# Nanobody substitutions against a DUF4258 domain-containing protein

The target is a DUF4258 domain-containing protein from unclassified Armatimonadota.

Target sequence: MAQAPGGFPLIQELVRQRKYYWSNHVGQQVDAGEFDETDLEACIRSGSVKKTERDRLGNSVGNKVYVIVGRDAKGRRFYTAGKILRSNGHQYFFITAHQAR

Starting nanobody, numbered sequentially: QVQLVETGGGLVQAGGSLRLSCAASGNISLILSMGWYRQAPGKQRELVAAIYIGGYTYYADSVQGRFTISRDNAKNAVYLQMNSLTPEDTAVYFCNAQLPRGSGGGNGANYWGQGTQVTVSS

Predicted starting complex, target first:
């Protein structure tokens, strides 16, 4: 199977299609109004992969955590870390997210 | 369809330590996160610590440096080492696991343990 290098185009497509979940902590941030879905989506649309990290818990050799930095819907620098889930129908999981200073 | 069993709560004097354990069982496809919430009388339930797929961790400010979360993937278990306990840590502690749901969006599927009481006496 051939994918774009680093998998970023797949992440962008998954997020465009709203095929994503988020961690409970990200959910708390959204519920508290720190940011919302629009900010996460803007970050993925406008951003770039700053680095990738291997899953250190041993669950998946070659399964990467993507650090993507971009801008939120208001143009402020925004940091996300996330992972592609390779279950049925591929989905993206936002692990952490916050405005970068 | 996923059961979480907590152990390790109890009564401890201020300055003491406790270790909470939680094991997940049942129909487990993939655990996105496991963690601990707590709820003290008269307060809202708060997230204390979590460990996520990918190895990232979260700690509430009030416990940073005193509590350590860890995970045993082979056992689908999570542990919370609680050191330097104070009466302010008194609460019911709940284990939580977050798993995918068939259709996406939001927090996925969340499962909760029954809660275990932690009481820190002065």
């Amino acid at each position: 199977m051939a994918q774009a290098p680093g998998g970023f185009p797949l992440i962008q497509e998954l997020v465009r299609q709203r095929k994503y979940y988020w961690s409970n902590h990200v959910g708390q941030q959204v519920d508290a109004g720190e940011f919302d879905e629009t900010d996460l989506e803007a970050c993925i649309r406008s951003g770039s992969v700053k680095k990738t990290e291997r899953d250190r818990l041993g669950n998946s050799v070659g399964n990467k955590v993507y650090v993507i930095v971009g801008r939120d819907a208001k143009g402020r620098r925004f940091y996300t870390a996330g992972k592609i889930l390779r279950s049925n129908g591929h989905q993206y999981f936002f692990i952490t997210a916050h405005q970068a200073r | 369809q996923v059961q979480l069993v907590e152990t390790g709560g109890g009564l401890v004097q201020a300055g003491g330590s406790l270790r909470l354990s939680c094991a997940a069982s049942g129909n487990i496809s993939l655990i996105l996160s496991m963690g601990w919430y707590r709820q003290a009388p008269g307060k809202q339930r708060e997230l204390v610590a979590a460990i996520y797929i990918g190895g990232y961790t979260y700690y509430a400010d009030s416990v940073q440096g005193r509590f350590t979360i860890s995970r045993d993937n082979a056992k689908n278990a999570v542990y919370l080492q609680m050191n330097s306990l104070t009466p302010e840590d008194t609460a019911v502690y709940f284990c939580n696991a977050q798993l995918p749901r068939g259709s996406g969006g939001g927090n996925g599927a969340n499962y909760w343990g029954q809660g275990t009481q932690v009481t820190v006496s002065s």

All structures and binding outcomes here are computed, not measured.

## Round 1: Q98E+S103G+N107R

In the binder's CDR3, Q98 rests on target S23 and hydrogen-bonds to the W22 and N24 backbone. S103 grazes target Q91, and N107 hydrogen-bonds to target W22. Following these substitutions, the binder is predicted to bind much more tightly, and it becomes the template for further changes.

R107 lies along target N24 and G27, bonds to the G27 backbone and forms a salt bridge with D31. E98 keeps the backbone bond to target N24, G103's backbone bonds to target Q91, and binder Y37 now bonds to target N24. Pairing a long, positive side chain with an aspartate plausibly helps, though no substitution can be credited alone.

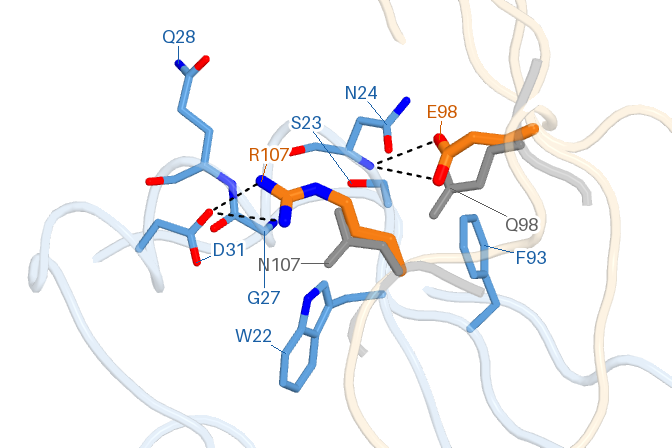
N107R and Q98E near target N24, G27 and D31, with old side chains gray, new ones orange and target residues blue. In every panel, a dashed line is a polar contact in that particular model; some don't hold up in repeat predictions, and the text doesn't count them.

## Round 2: L30I+L32F+R107W

In CDR1, L30 brushes target G58, N59 and L85, while L32 sits against target Y21, L85 and F93. R107 pairs with target D31. Carrying these substitutions, the binder is expected to attach far less firmly, so the template stays.

No reliable bound arrangement emerges. Tryptophan cannot form a salt bridge and phenylalanine may crowd position 32, but both explanations are conjecture.

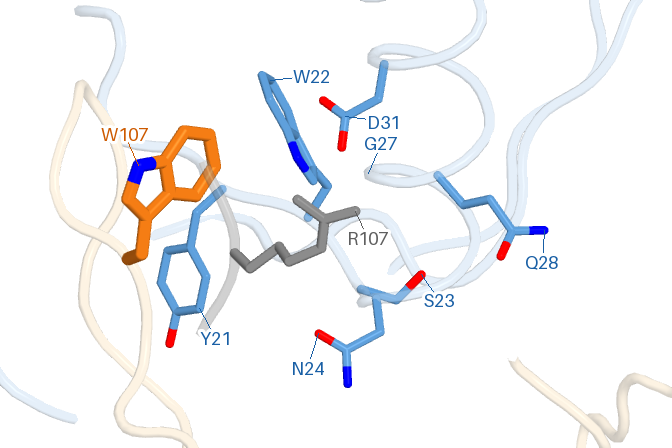
R107W near target N24, G27 and D31, with the variant overlaid on the template's pose.

## Round 3: S33G

S33, in CDR1, has no lasting contact with the target. Variant S33G is predicted to be affinity-enhancing and becomes the new template.

Glycine makes no steady contact either, but binder Y52 now leans on target H25, and E98 gains a hydrogen bond to target N24. Removing the side chain may let neighboring residues settle, an indirect effect at best.

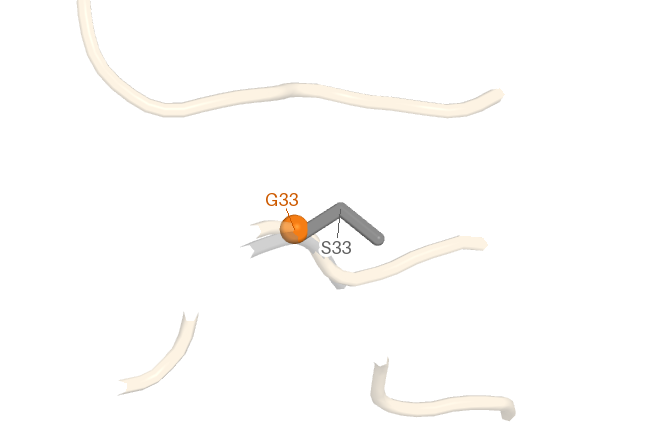
S33G, with no target residue close enough to be drawn.

## Round 4: G102Q

G102, in CDR3, only skims target Q91. Relative to the template, G102Q leaves the modelled association essentially unaltered and is not kept.

Glutamine hydrogen-bonds to the target's N88 backbone, and framework N73 bonds to the target's L57 backbone. Such bonds may merely replace bonds to water.

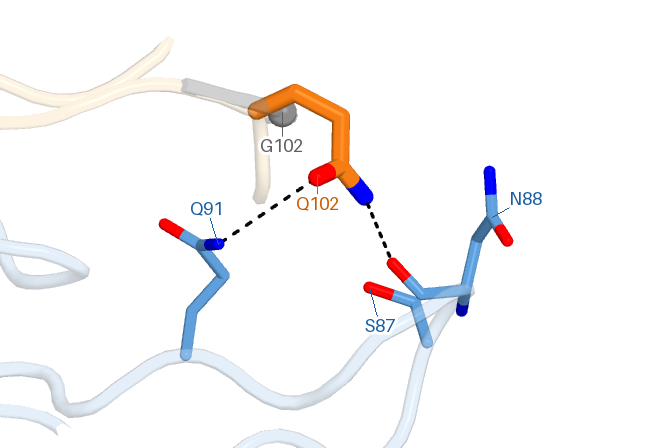
G102Q beside target S87, N88 and Q91.

## Round 5: P100N+G103A+G108K

Within CDR3, P100 grazes target Y21, G103's backbone bonds to target Q91, and G108 brushes target Y21 and W22. With these substitutions, the binder is predicted to bind less avidly, and the template stands.

N100 bonds to target Y21, and K108 to target W22 and N24. However, A103 lets go of Q91, and binder G105 and G106 lose their backbone pairing with target Y20 and W22. The new side chains seem to cost the loop its fit along that strand.

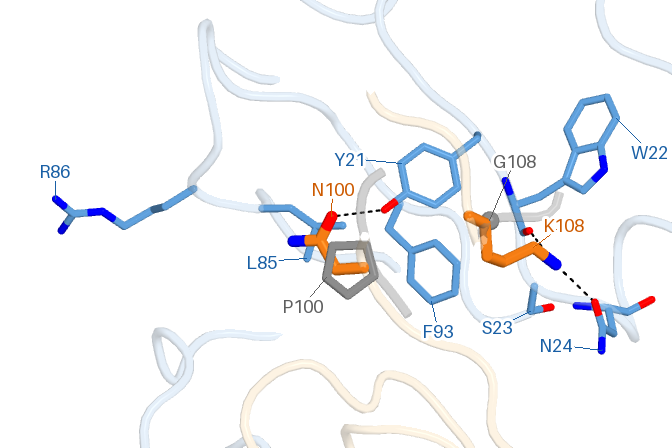
G108K and P100N near target Y21, W22, N24 and L85.

## Round 6: Y52W

Y52, in CDR2, lies against target S23, H25 and I95 and hydrogen-bonds to the H25 backbone. Following Y52W, the binder is expected to bind about as tightly as the template, which is retained.

Tryptophan covers the same residues without the hydrogen bond. A large aromatic surface may matter more here than the hydroxyl.

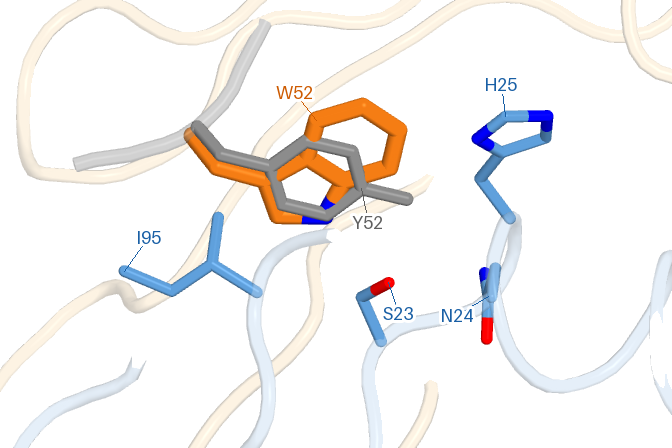
Y52W against target S23, H25 and I95.

## Round 7: Y58T+G103Q+R107E

Y58, in CDR2, rests on target H25 and bonds to Q28. G103 bonds to target Q91, and R107 pairs with target D31. Carrying these substitutions, the binder is modelled to attach much less firmly, and they are dropped.

T58 still meets target H25 but loses Q28, and Q103 hardly reaches target Q91. E107 puts a negative charge beside target D31. Repulsion is a likely contributor, although its share cannot be separated.

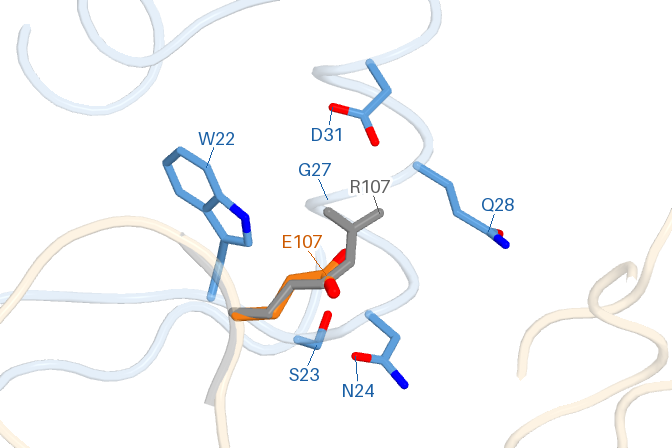
R107E near target N24, G27 and D31.

## Round 8: Y52H+I53E+R107Q

Y52 covers target S23, H25 and I95, its CDR2 neighbor I53 touches target D55, K83 and I95, and R107 pairs with target D31. This variant is predicted to be strongly affinity-lowering and is set aside.

H52 loses target H25. The binder's E53 forms a salt bridge with target K83, but sits near the like-charged D55 and leaves I95. Q107 bonds to target N24 with no salt bridge to D31. Any of these losses could contribute.

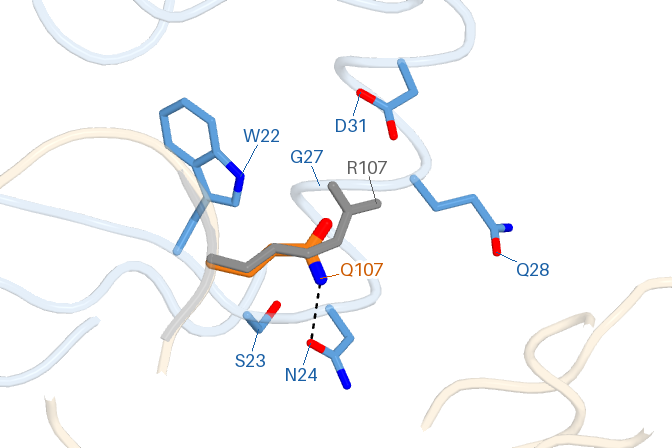
R107Q near target N24, G27 and D31.

## Round 9: G104S

G104, in CDR3, lightly touches target R18, Y20 and Q91. Relative to the template, G104S makes no real difference to the computed association and is not adopted.

Serine hydrogen-bonds to the target's R18 backbone and to Q91. As at position 102, added polar contacts may barely repay the cost of shedding water.

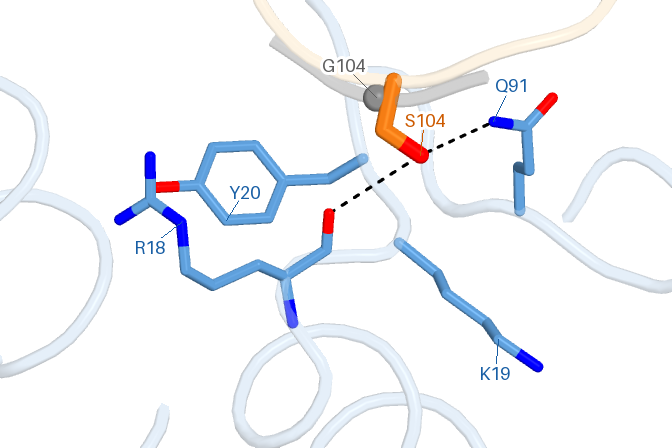
G104S among target R18, Y20 and Q91.

## Round 10: I53K

I53 sits against target D55, K83 and I95. With I53K, the binder is expected to bind less avidly, so isoleucine stays.

Lysine forms a salt bridge with target D55 and bonds to the L57 backbone, but gives up I95 and lies beside the positive K83. Glutamate also lost I95 in round 8. Between opposite target charges, either charge meets a repelling neighbor, which may favor a neutral side chain.

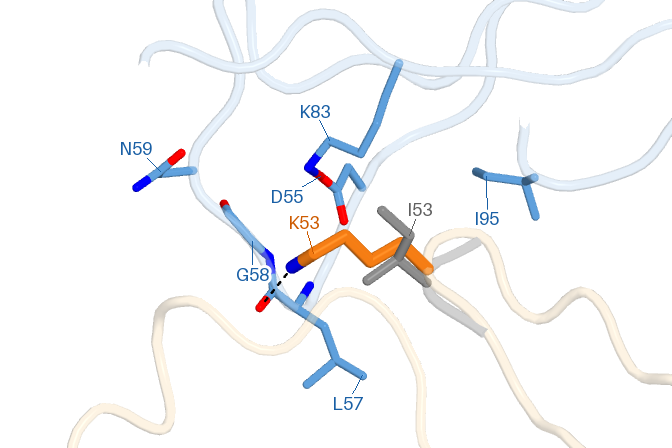
I53K near target D55, L57, K83 and I95.

## Round 11: L32Y

L32 nestles against target L85 and F93. Following L32Y, the binder is predicted to bind far less tightly, and the template is unchanged.

Tyrosine touches target Y21 and F93 but loses L85. In CDR3, E98 comes off target S23 and G106 loses a bond to target W22. The ring appears too bulky for this hydrophobic patch, consistent with the phenylalanine variant in round 2.

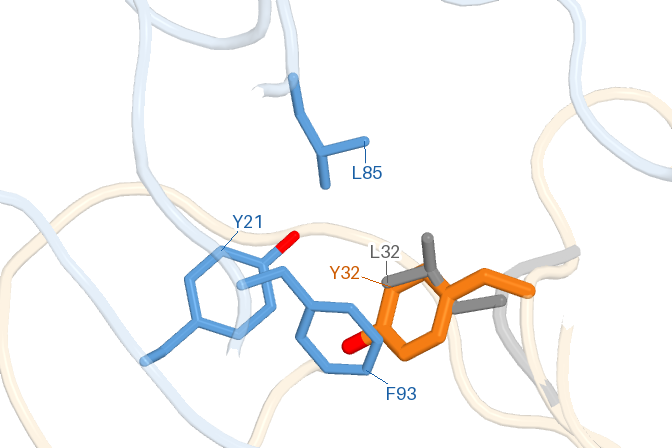
L32Y beside target Y21, L85 and F93.

## Round 12: L32D+I53L+G105W

L32 contacts target L85 and F93, I53 contacts target D55, K83 and I95, and G105 pairs backbone to backbone with target Y20. Carrying these substitutions, the binder is expected to attach far less firmly, and none is kept.

No dependable complex is obtained, so contacts offer no explanation. Aspartate on a hydrophobic patch and a bulky tryptophan in the paired loop are both plausible liabilities.

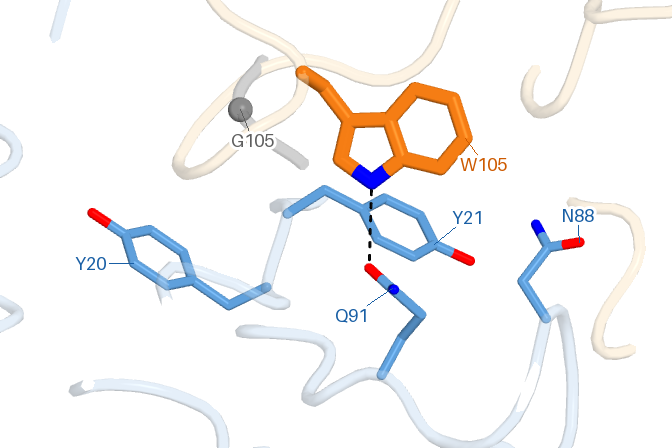
G105W near target Y20, Y21, N88 and Q91.

## Round 13: G104R

G104 makes only glancing contact with target R18, Y20 and Q91. Variant G104R is predicted to be affinity-preserving, and the template keeps glycine.

Arginine lies against target R18 with no evident gain or penalty. Since serine behaves similarly, this position probably has room to spare and contributes little.

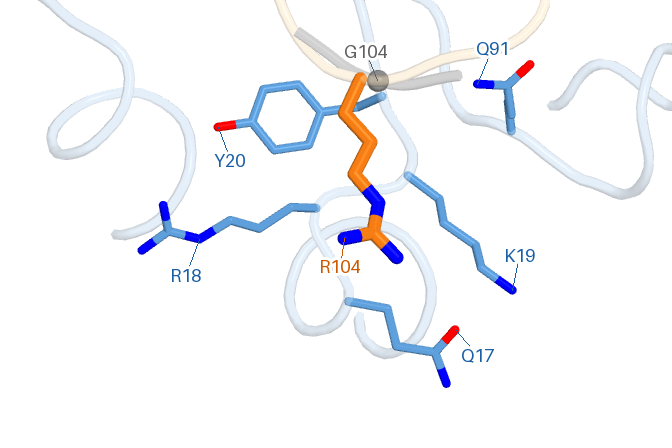
G104R near target R18, Y20 and Q91.

## Round 14: G105A

G105 hydrogen-bonds through its backbone to that of target Y20. Relative to the template, G105A leaves the predicted association about the same and is not carried forward.

Alanine preserves that bond and adds packing on target Y20 and W22. A methyl group apparently fits without disturbing the pairing.

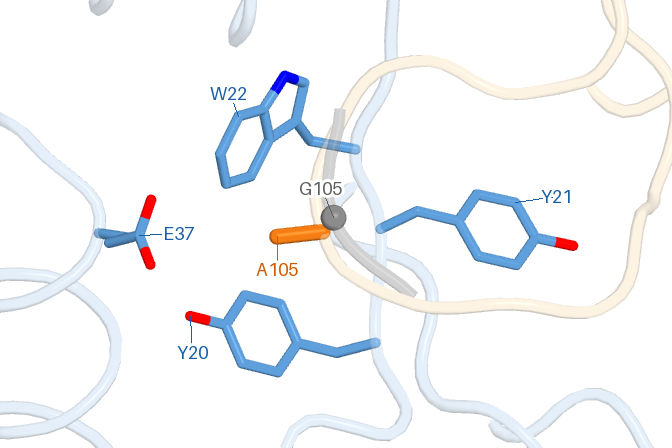
G105A beside target Y20, Y21 and W22.

## Round 15: E98D

E98 rests on target S23 and N24, hydrogen-bonding to N24 at both backbone and side chain. With E98D, the binder is modelled to bind less avidly, so glutamate remains.

Aspartate barely reaches these residues, and binder Y37 also loses its bond to target N24. The charge is unchanged, so the shorter reach is the likely cause.

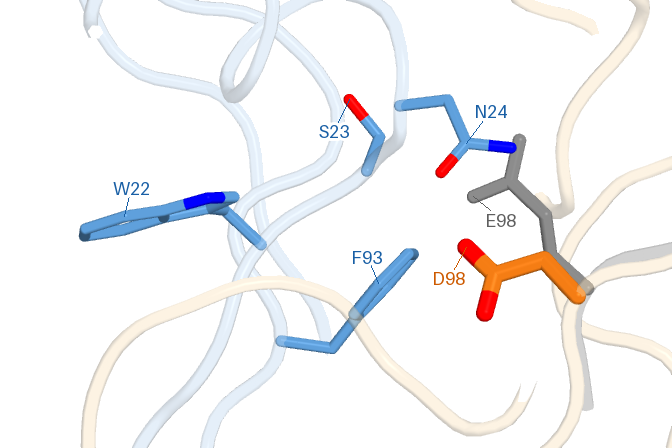
E98D near target W22, S23, N24 and F93.

## Round 16: L32F+G105Y+R107E

L32 lies on target L85 and F93, G105 pairs with target Y20, and R107 pairs with target D31. Following these substitutions, the binder is predicted to bind much less tightly, and the template stays.

F32 trades target L85 for Y21, as tyrosine did. Y105 bonds to target Y21 in place of Y20, and E107 has no lasting contact. Binder Y56, E98 and R101 also lose contacts, suggesting a broad disturbance that cannot be assigned to one substitution.

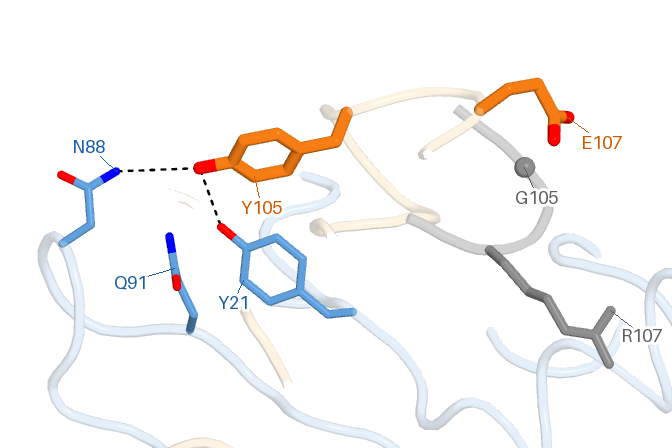
R107E and G105Y with target Y21, N88 and Q91, the template overlaid on the variant's pose.

## The resulting design

The best design overall is the round 3 template, S33G+Q98E+S103G+N107R. It is predicted to bind far more tightly than the starting nanobody, with a confidently modelled interface.

Final sequence: QVQLVETGGGLVQAGGSLRLSCAASGNISLILGMGWYRQAPGKQRELVAAIYIGGYTYYADSVQGRFTISRDNAKNAVYLQMNSLTPEDTAVYFCNAELPRGGGGGRGANYWGQGTQVTVSS

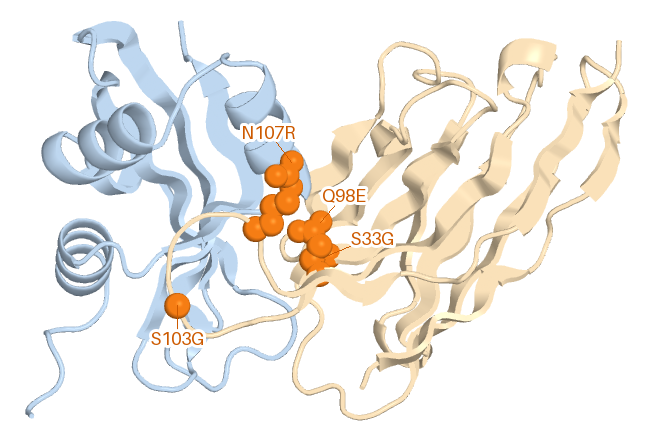
The final complex, with the target pale blue, the binder pale orange and side chains that differ from the start as orange spheres.

## What this target wants from a binder

The predictions favor a CDR3 whose backbone follows target Y20 to W22 through R101, G105 and G106, with glycine or alanine at 105. Target N24 gathers hydrogen bonds from binder Y37, N96, E98 and N110, and position 98 needs glutamate's reach over aspartate's. Arginine at 107 complements target D31, although it was never changed alone.

In CDR1, they favor leucine at 32 against target L85 and F93, followed by glycine at 33. In CDR2, they favor a large aromatic at 52 and isoleucine at 53, both touching target I95. Binder Y56, never varied, packs on target V65, A81, I95 and T96 and bonds to target E53.

The models argue against rings at 32, charges at 53, an acid at 107 and changes that break CDR3's backbone pairing. Extra contacts from 102 or 104 are tolerated but bring no predicted gain.